Client: The target is the SH3 domain of human peripheral-type benzodiazepine receptor-associated protein 1: LPVRIFVALFDYDPVSMSPNPDAGEEELPFREGQILKVFGDKDADGFYQGEGGGRTGYIPCNMVAEVAV

The starting antibody Fv is: VH: EVQLVQSGAEVKKPGASVKVSCKASGYSFTDDLIHWVRQAPGQGLEWIGGILPIFGATKYRQKFQGRVTMTADTSTSTVYMELSSLRSEDTAVYYCARARRDEGGTNPFGGFDVWGQGTLVTVSS VL: DVQVTQSPSSLSASVGDRVTITCRSSQSLSELLGKNLLSWYLHKPGKAPQLLIYEVSNRASGVPDRFSGSGSGTDFTLTISSLQPEDFATYYCMQDFLPSATFGQGTKVEIK

Modelled complex:
């Protein structure tokens, strides 16, 4: 069960910013500089599954960068 | 053929605003960062800021915070940079440039690999 | 604020010379991401900048073998092994701190 550590590059509010209609329910909101836990690899649509701030959700890969640990 | 094509030269008075466009073609516009870089006469290259078009997410160099706005229109594959409260030192050639994602990598940047042709903005008093 | 300083500011060289340009960052580029996001650009008047090297040492597509990059930590080098007539230009390094970027002040390479 590999956990990977990422940092958010931008503030992300899926409700206002995502082109996806279900974003508010499925995508994880975050703030620039927030540390996110990512579980496994990105899917075919370019999303990770992850956790931040006690919530889980989908994370767009182009909004985050993996931290070296 | 990946291209970034910019709008034409502009002449402005101090205190005005300028909005420069950068139209992308030949790639999936929404996924890569578009950066703006300028060069004033006799000076080096200066990064202004960048935008991730799919989300409209932006980051600006602190020096320009409050004067610059970057937006994207995904339906026309175009990004815009608007600079307000212009001064004579804003006279420069303004470039847009693409930073594509590392192929197969976890991070977005492999350098600015495609550049627009540049837009001369002249601010004359 | 991260500052990026190139050396020298200018140099004169002849066709066939080996040219070395250095770039020094006020902070390490690799600490956060485990990779150095340092790139090099060629810029001629009236033309857009051209990417030469990305991630320290990788040549961009179509860039001749005479261009190479190296370095680690805070110190980086662009080397042109045998200068050609088309290489007289200004060279810039750029440090990327995702998504923020900082250019060095440039190194002008002039014909001797």
């Amino acid at each position: 069960l590999p956990v990977r550590i990422f940092v958010a590059l931008f503030d992300y509010d899926p409700v206002s910013m995502s082109p996806n209609p279900d974003a508010g329910e499925e995508e994880l909101p975050f703030r620039e500089g927030q540390i996110l836990k990512v579980f496994g690899d990105k899917d075919a649509d370019g999303f990770y599954q992850g956790e931040g701030g006690g919530r889980t959700g989908y994370i767009p890969c182009n909004m985050v960068a993996e931290v070296a640990v | 053929e990946v291209q970034l094509v910019q709008s034409g030269a502009e002449v402005k008075k101090p205190g005005a605003s300028v909005k420069v466009s950068c139209k992308a073609s030949g790639y999936s516009f929404t996924d890569d960062l578009i950066h703006w870089v300028r060069q004033a006469p006799g000076q080096g290259l200066e990064w202004i800021g960048g935008i991730l078009p799919i989300f409209g997410a932006t980051k600006y160099r602190q020096k320009f915070q409050g004067r610059v706005t970057m937006t994207a229109d995904t339906s026309t594959s175009t990004v815009y940079m608007e600079l307000s409260s212009l001064r004579s030192e804003d006279t420069a050639v303004y470039y847009c440039a693409r930073a594509r994602r590392d192929e197969g990598g976890t991070n977005p940047f492999g350098g600015f690999d495609v550049w627009g042709q540049g837009t001369l903005v002249t601010v004359s008093s | 604020d991260v500052q990026v300083t190139q050396s020298p500011s200018s140099l004169s060289a002849s066709v066939g010379d080996r040219v070395t340009i250095t770039c020094r960052s006020s902070q390490s580029l690799s600490e956060l991401l485990g990779k150095n996001l340092l790139s090099w650009y060629l810029h001629k008047p009236g033309k857009a900048p051209q990417l030469l090297i990305y991630e320290v040492s990788n040549r961009a597509s179509g860039v001749p073998d005479r261009f190479s990059g190296s370095g680690s930590g805070t110190d980086f080098t662009l080397t042109i092994s045998s200068l050609q007539p088309e290489d007289f230009a200004t060279y810039y390094c750029m440090q990327d701190f995702l998504p923020s970027a900082t250019f060095g002040q440039g190194t002008k390479v002039e014909i001797k």

Consultant: All structures and binding outcomes here are computed predictions, not measurements.

Client: Numbering sequentially along each chain, heavy (HC) and light (LC), HC Leu52 rests against target Phe10, Asn62 and Met63. What's HC L52I likely to do to binding?

Consultant: Likely diminish it greatly. The variant has no reliable bound structure. Isoleucine is just as hydrophobic but branches nearer the backbone, so shape probably matters here. The starting design remains the parent, the best so far.

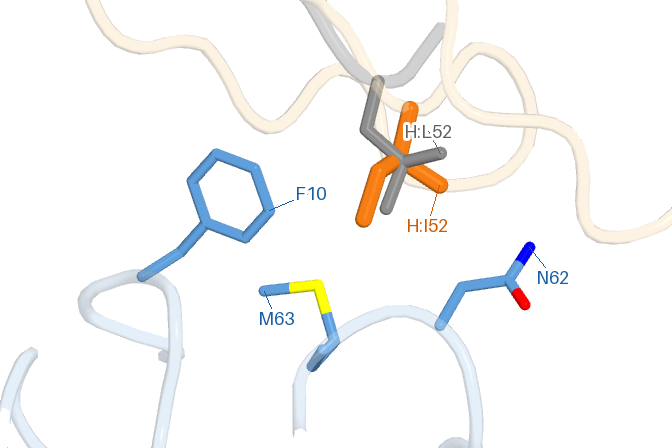
HC L52I beside target Phe10, Asn62 and Met63, with the old side chain gray, the new one orange and target residues blue. Only one of the repeated predictions is pictured each time, with dashes for its possible hydrogen bonds; some don't hold up in repeat predictions, and the text doesn't count them.

Client: Do HC L33A, HC T106F and LC L32I together make this a better binder?

Consultant: In the parent, HC Leu33 touches target Phe10, HC Thr106 grazes target Tyr48, and LC Leu32 contacts target Val67 while hydrogen-bonding to Ala68, backbone to backbone. The prediction is a far worse binder. With no dependable pose, I can't single out a mutation to blame.

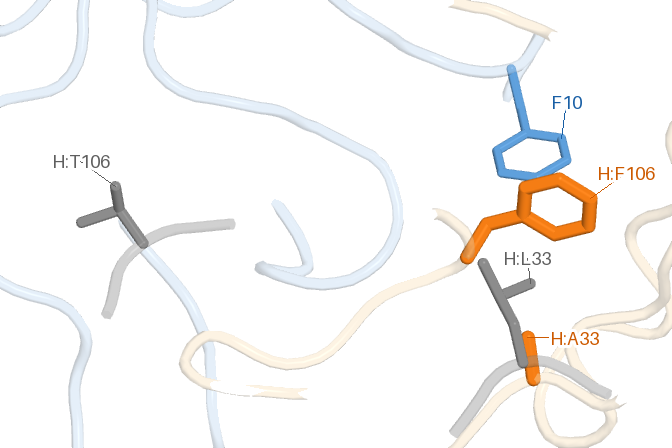
HC T106F and HC L33A with target Phe10, the old binder laid onto the new pose.

Client: LC Leu33 only brushes target Ala65, Glu66 and Ala68. Does the LC L33V variant bind less or more avidly than the parent?

Consultant: Probably less avidly, by prediction. Valine meets target Val7 and Val67 and forms a backbone hydrogen bond with Ala68, but LC Pro99 trades target Phe10 for Glu32. Losing that aromatic contact may outweigh the gains.

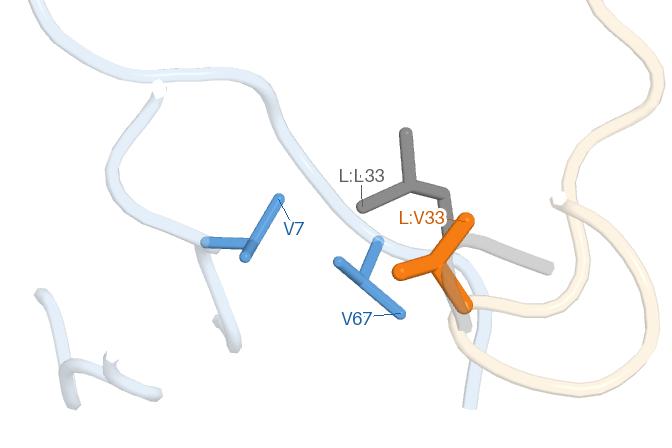
LC L33V with target Val7 and Val67, the old binder superposed on the new pose.

Client: HC Phe55 nestles among target Tyr12, Met17, Ser18, Pro19, Pro60 and Met63. Give me a call on HC F55W: keep, cut, or indifferent?

Consultant: Cut; predicted binding probably worsens. Tryptophan retains those neighbours, reaches target Phe47 and hydrogen-bonds to target Asn62, so the contacts don't explain it. Perhaps the larger ring fits less comfortably.

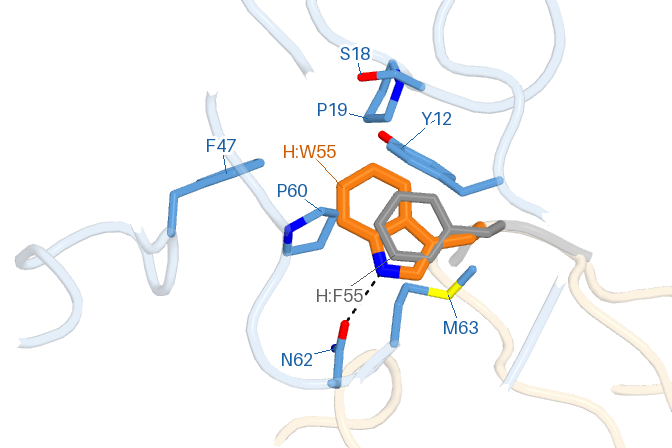
HC F55W among target Tyr12, Pro19, Phe47, Pro60, Asn62 and Met63.

Client: How is the thermodynamic favourability of binding affected by HC L52N, HC F55L and LC L33V together?

Consultant: These replace the leucine against target Phe10, the ring beside target Tyr12 and the leucine grazing target Ala68. Predicted favourability drops sharply, and no trustworthy pose emerges. Removing both hydrophobic and aromatic packing could be responsible, though the effects aren't separable.

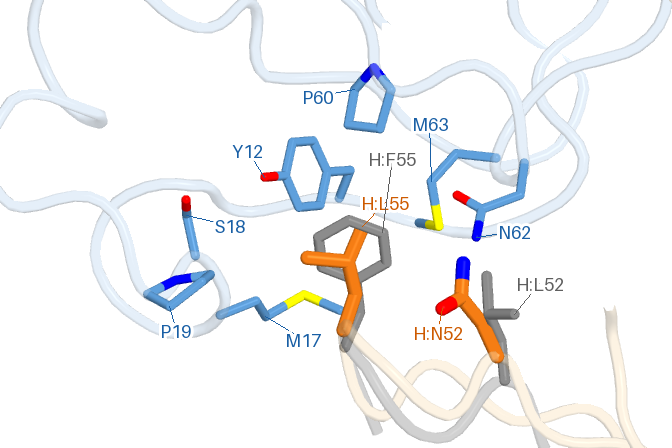
HC F55L and HC L52N near target Tyr12, Pro19, Pro60, Asn62 and Met63.

Client: Would you expect HC F55Y, changing that same ring in the target's Tyr12 pocket, to loosen the binder's hold?

Consultant: No, the modelled hold tightens, and this variant becomes the parent. Tyrosine touches the same target residues, so no new contact explains the gain. It preserves the ring's shape, and its hydroxyl may suit a partly polar pocket edge.

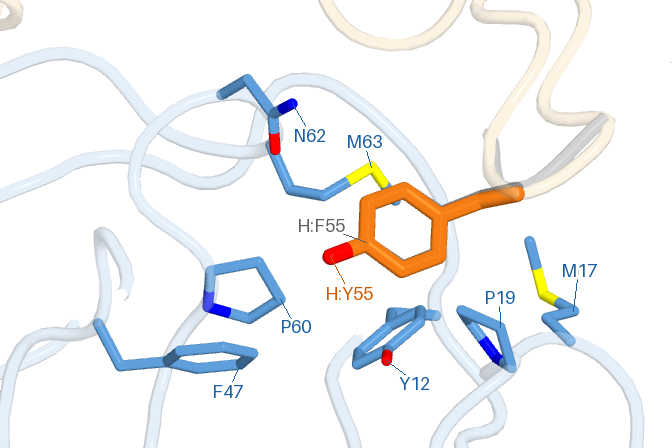
HC F55Y among target Tyr12, Met17, Pro19, Phe47, Pro60 and Met63.

Client: Next door, HC Ile54 leans on target Pro19. What's HC I54N likely to do to binding?

Consultant: Likely diminish it. Asparagine gives up target Pro19 for a hydrogen bond to Asn62. Other bonds to target Asn62 appear, while HC Ala57 loses target Met63 and light-chain contacts slip. Polar groups must shed water to bond, so these gains may not repay the lost nonpolar packing.

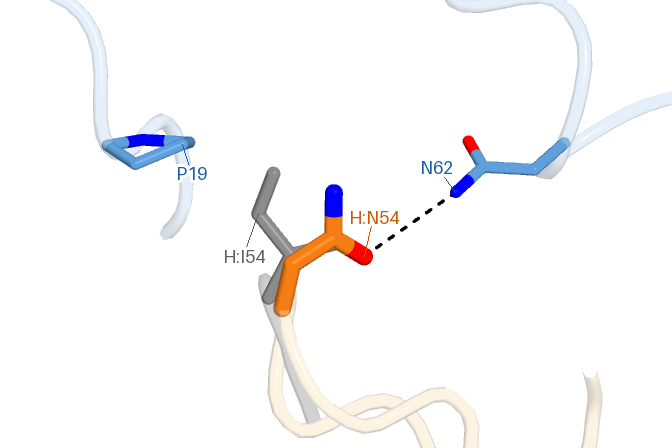
HC I54N with target Pro19 and Asn62.

Client: Do HC L52H, LC L32Y and LC L33I make a better binder? The first leucine contacts target Phe10, Asn62 and Met63; the others lie by target Ala68.

Consultant: No, a far worse one is predicted. HC His52 keeps those neighbours and hydrogen-bonds to target Asn62. LC Tyr32 disengages, with LC Ile33 taking over at target Val67 and Ala68. Burying a polar histidine may be costly, but no mutation is isolated here.

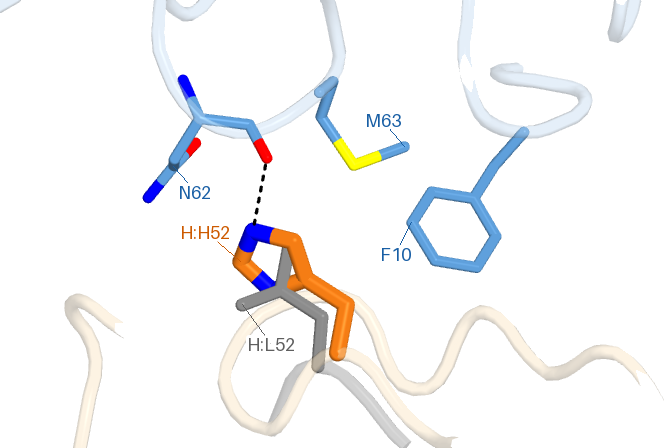
HC L52H against target Phe10, Asn62 and Met63.

Client: HC Arg100 has no lasting contact with the target. Does the HC R100L variant bind less or more avidly?

Consultant: About equally avidly, as modelled, so the parent stays. Leucine doesn't engage either, which probably explains the indifference. Elsewhere, HC Thr106 reaches target Lys42 and Cys61, while LC Leu98 leaves target Leu9.

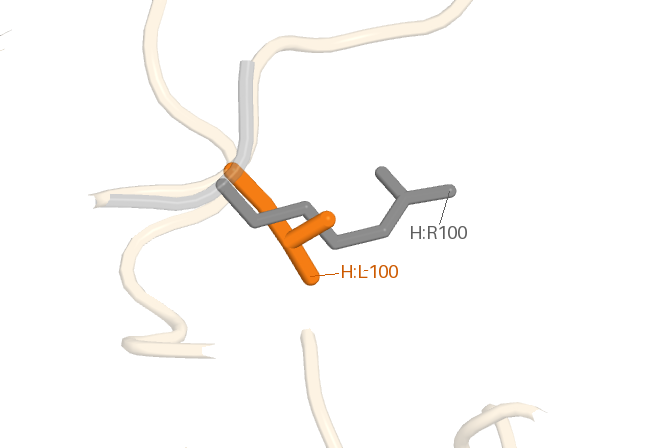
HC R100L, with no target residue close enough to draw.

Client: HC Asp31 just skims target Asn62. Your call on HC D31S: keep, cut, or indifferent?

Consultant: Indifferent; predicted binding is about flat, and the mutation isn't carried forward. Serine skims the same residue, suggesting that the negative charge matters little at this edge.

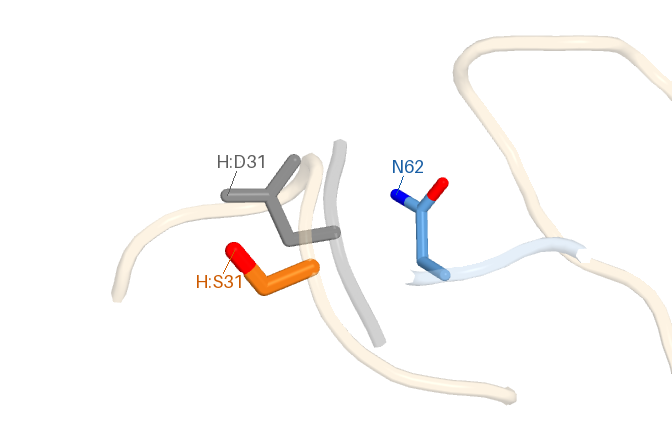
HC D31S beside target Asn62.

Client: HC Lys59 forms a salt bridge with target Glu32. How does HC K59R affect the favourability of binding?

Consultant: It goes down in the prediction. Arginine preserves the bridge and lies against the glutamate, so the local contacts offer no clear cause. Charge alone seems insufficient; lysine's smaller tip may fit better.

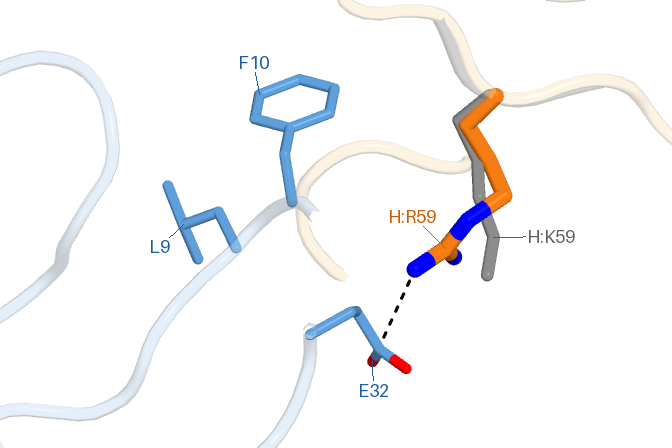
HC K59R with target Leu9, Phe10 and Glu32.

Client: HC Thr58 makes glancing contact with target Phe10. Would you expect HC T58L to loosen the hold?

Consultant: Yes, I'd expect it to loosen. Leucine still only grazes that ring, while HC Leu52 loses it and LC Leu32 loses its backbone bond to target Ala68. The cost may be indirect, through a shift in how the binder sits.

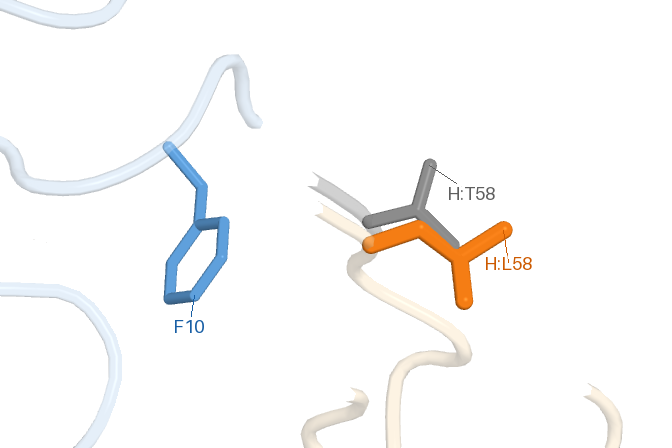
HC T58L beside target Phe10.

Client: What are HC Y55F, HC R100L and HC N107I together likely to do to binding?

Consultant: HC Tyr55 fills the target's Tyr12 pocket, HC Arg100 has no stable partner, and HC Asn107 brushes target Ala65 and Glu66. Likely almost nothing changes, so the parent stands. HC Phe55 keeps the pocket contacts, and neither of the other new residues engages. Undoing the earlier tyrosine gain shows no clear cost in this combination, which the contacts don't explain.

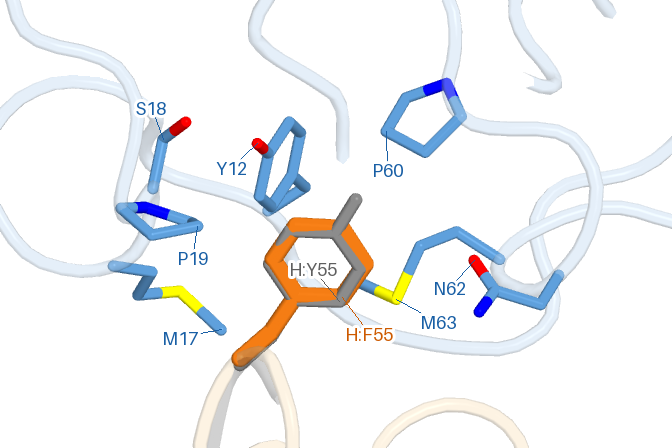
HC Y55F among target Tyr12, Met17, Ser18, Pro19, Pro60 and Met63.

Client: HC Ile34 makes no consistent target contact. Does HC I34M make this a better binder?

Consultant: No, it's predicted to be much the same, and isn't kept. Methionine also stays off the target, and one hydrophobic side chain presumably stands in for the other within the antibody.

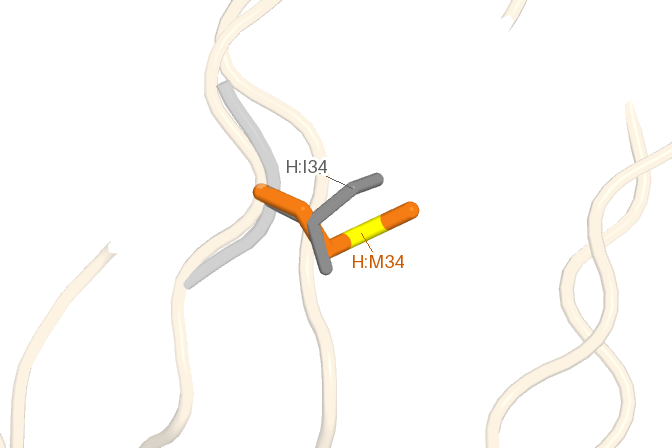
HC I34M, with no target residue near enough to show.

Client: Back at the threonine grazing target Phe10, does the HC T58W variant bind less or more avidly than the parent?

Consultant: About equally avidly, by prediction, so threonine stays. Tryptophan hardly touches target Phe10 either. HC Leu52 loses that ring, just as with HC T58L, so neither that loss nor bulk alone seems to explain leucine's poorer result. The backbone bond to target Ala68 survives here, which may matter.

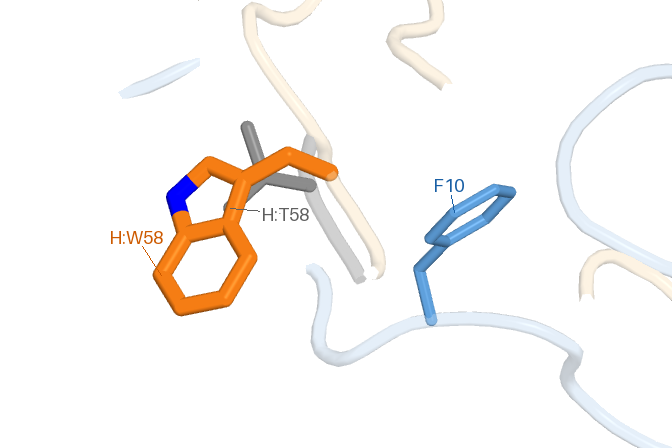
HC T58W beside target Phe10.

Client: LC Pro99 sits against target Phe10. Give me a call on LC P99V: keep, cut, or indifferent?

Consultant: Keep; predicted binding improves, making this the new parent. Valine covers both target Leu9 and Phe10. HC Lys59 also gains contact with target Phe10 and a hydrogen bond to the Leu9 backbone, and LC Leu98 reaches target Val7. Replacing rigid proline plausibly lets the loop settle over this hydrophobic patch.

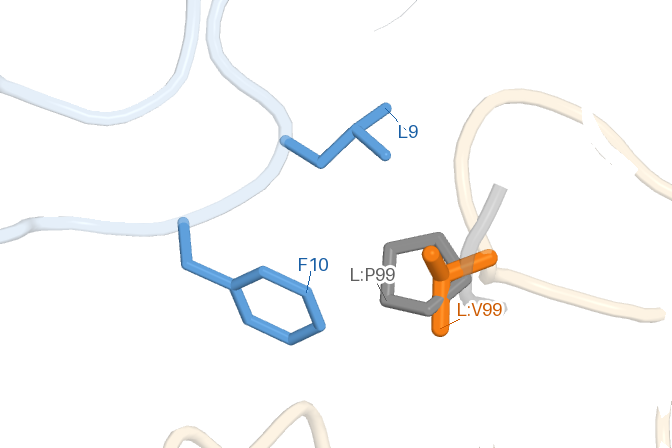
LC P99V against target Leu9 and Phe10.

Client: How do HC L52Y, HC T58V and HC E103N together affect thermodynamic favourability?

Consultant: The leucine touches target Phe10, Asn62 and Met63, the threonine grazes target Phe10, and the glutamate has no regular partner. Computed favourability goes down. HC Tyr52 adds a hydrogen bond to target Asn62, and the other two stay peripheral. However, HC Tyr55 loses target Met17 and Ser18, and HC Arg101 approaches the likewise positive target Lys42. Crowding and repulsion are plausible causes, though I can't assign them to one mutation.

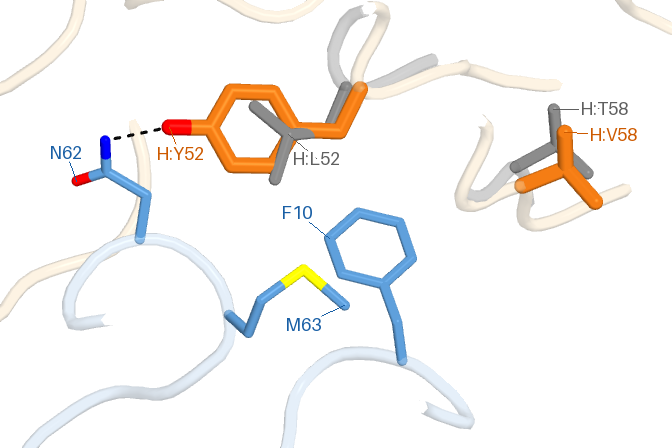
HC L52Y and HC T58V with target Phe10, Asn62 and Met63.

Client: HC Phe29, HC Phe109 and LC Lys35 all lack stable target contacts. Would you expect HC F29I, HC F109W and LC K35Y together to loosen the hold?

Consultant: No, the predicted hold tightens, and all three are kept. HC Trp109 lies against target Asn62 and hydrogen-bonds to its backbone. LC Tyr35 does likewise with target Glu66 and also touches Ala68, while HC Ile29 stays clear. Some packing on target Phe10 and Val67 is lost. Aromatic side chains that also donate hydrogen bonds may more than compensate, but the credit belongs to the set.

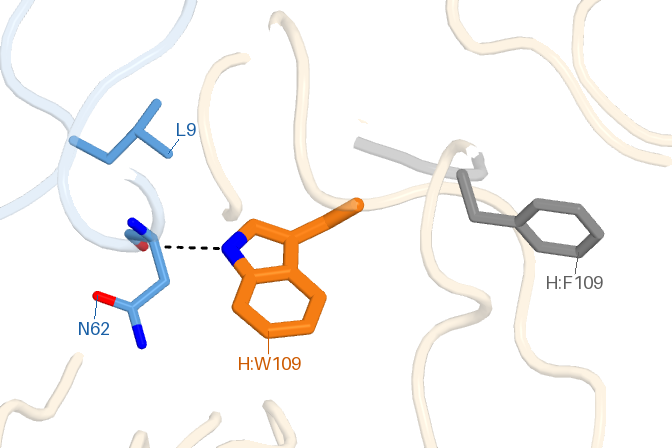
HC F109W with target Leu9 and Asn62.

Client: Which design is best overall?

Consultant: That variant, carrying HC F29I, F55Y and F109W with LC K35Y and P99V, is predicted to bind far better than the start. Its sequence is: VH: EVQLVQSGAEVKKPGASVKVSCKASGYSITDDLIHWVRQAPGQGLEWIGGILPIYGATKYRQKFQGRVTMTADTSTSTVYMELSSLRSEDTAVYYCARARRDEGGTNPWGGFDVWGQGTLVTVSS VL: DVQVTQSPSSLSASVGDRVTITCRSSQSLSELLGYNLLSWYLHKPGKAPQLLIYEVSNRASGVPDRFSGSGSGTDFTLTISSLQPEDFATYYCMQDFLVSATFGQGTKVEIK

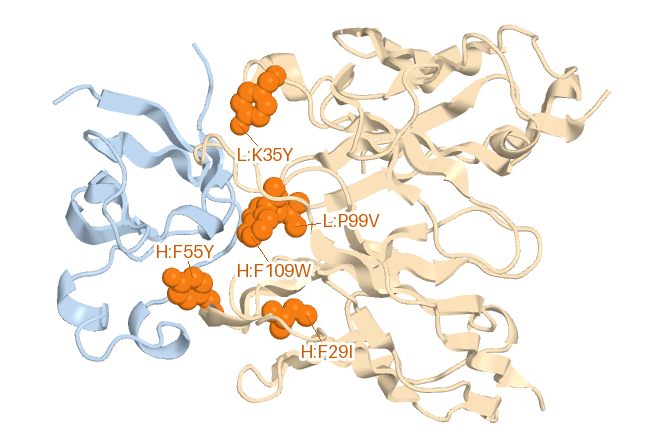
The whole final complex, target pale blue and binder pale orange, with side chains that differ from the start as orange spheres.

Client: What does this target want from a binder?

Consultant: The predictions favor a closely fitted, largely hydrophobic core from the second heavy-chain binding loop. That means tyrosine at HC 55 among target Tyr12, Pro19 and Pro60, leucine at HC 52 against target Asn62 and Met63, and nonpolar isoleucine at HC 54 on target Pro19. HC Ala57 sits on target Phe10 and Met63, and lysine is preferred to arginine at HC 59 for pairing with target Glu32.

Around that core, they favor hydrophobic cover for target Leu9 and Phe10, supplied by LC Leu98 and Val99. HC Trp109 and LC Tyr35 add aromatic packing and bonds to the target backbone at Asn62 and Glu66, though their support comes only as a set with HC F29I.

They argue against reshaping HC Leu52, putting asparagine at HC 54 or leucine at HC 58, and probably against tryptophan at HC 55 or valine at LC 33. The substitutions at HC 31, 34 and 100 make little difference. Extra hydrogen bonds to target Asn62 appear in weaker predicted binders too, so they seem worth pursuing only where the core's fit is preserved.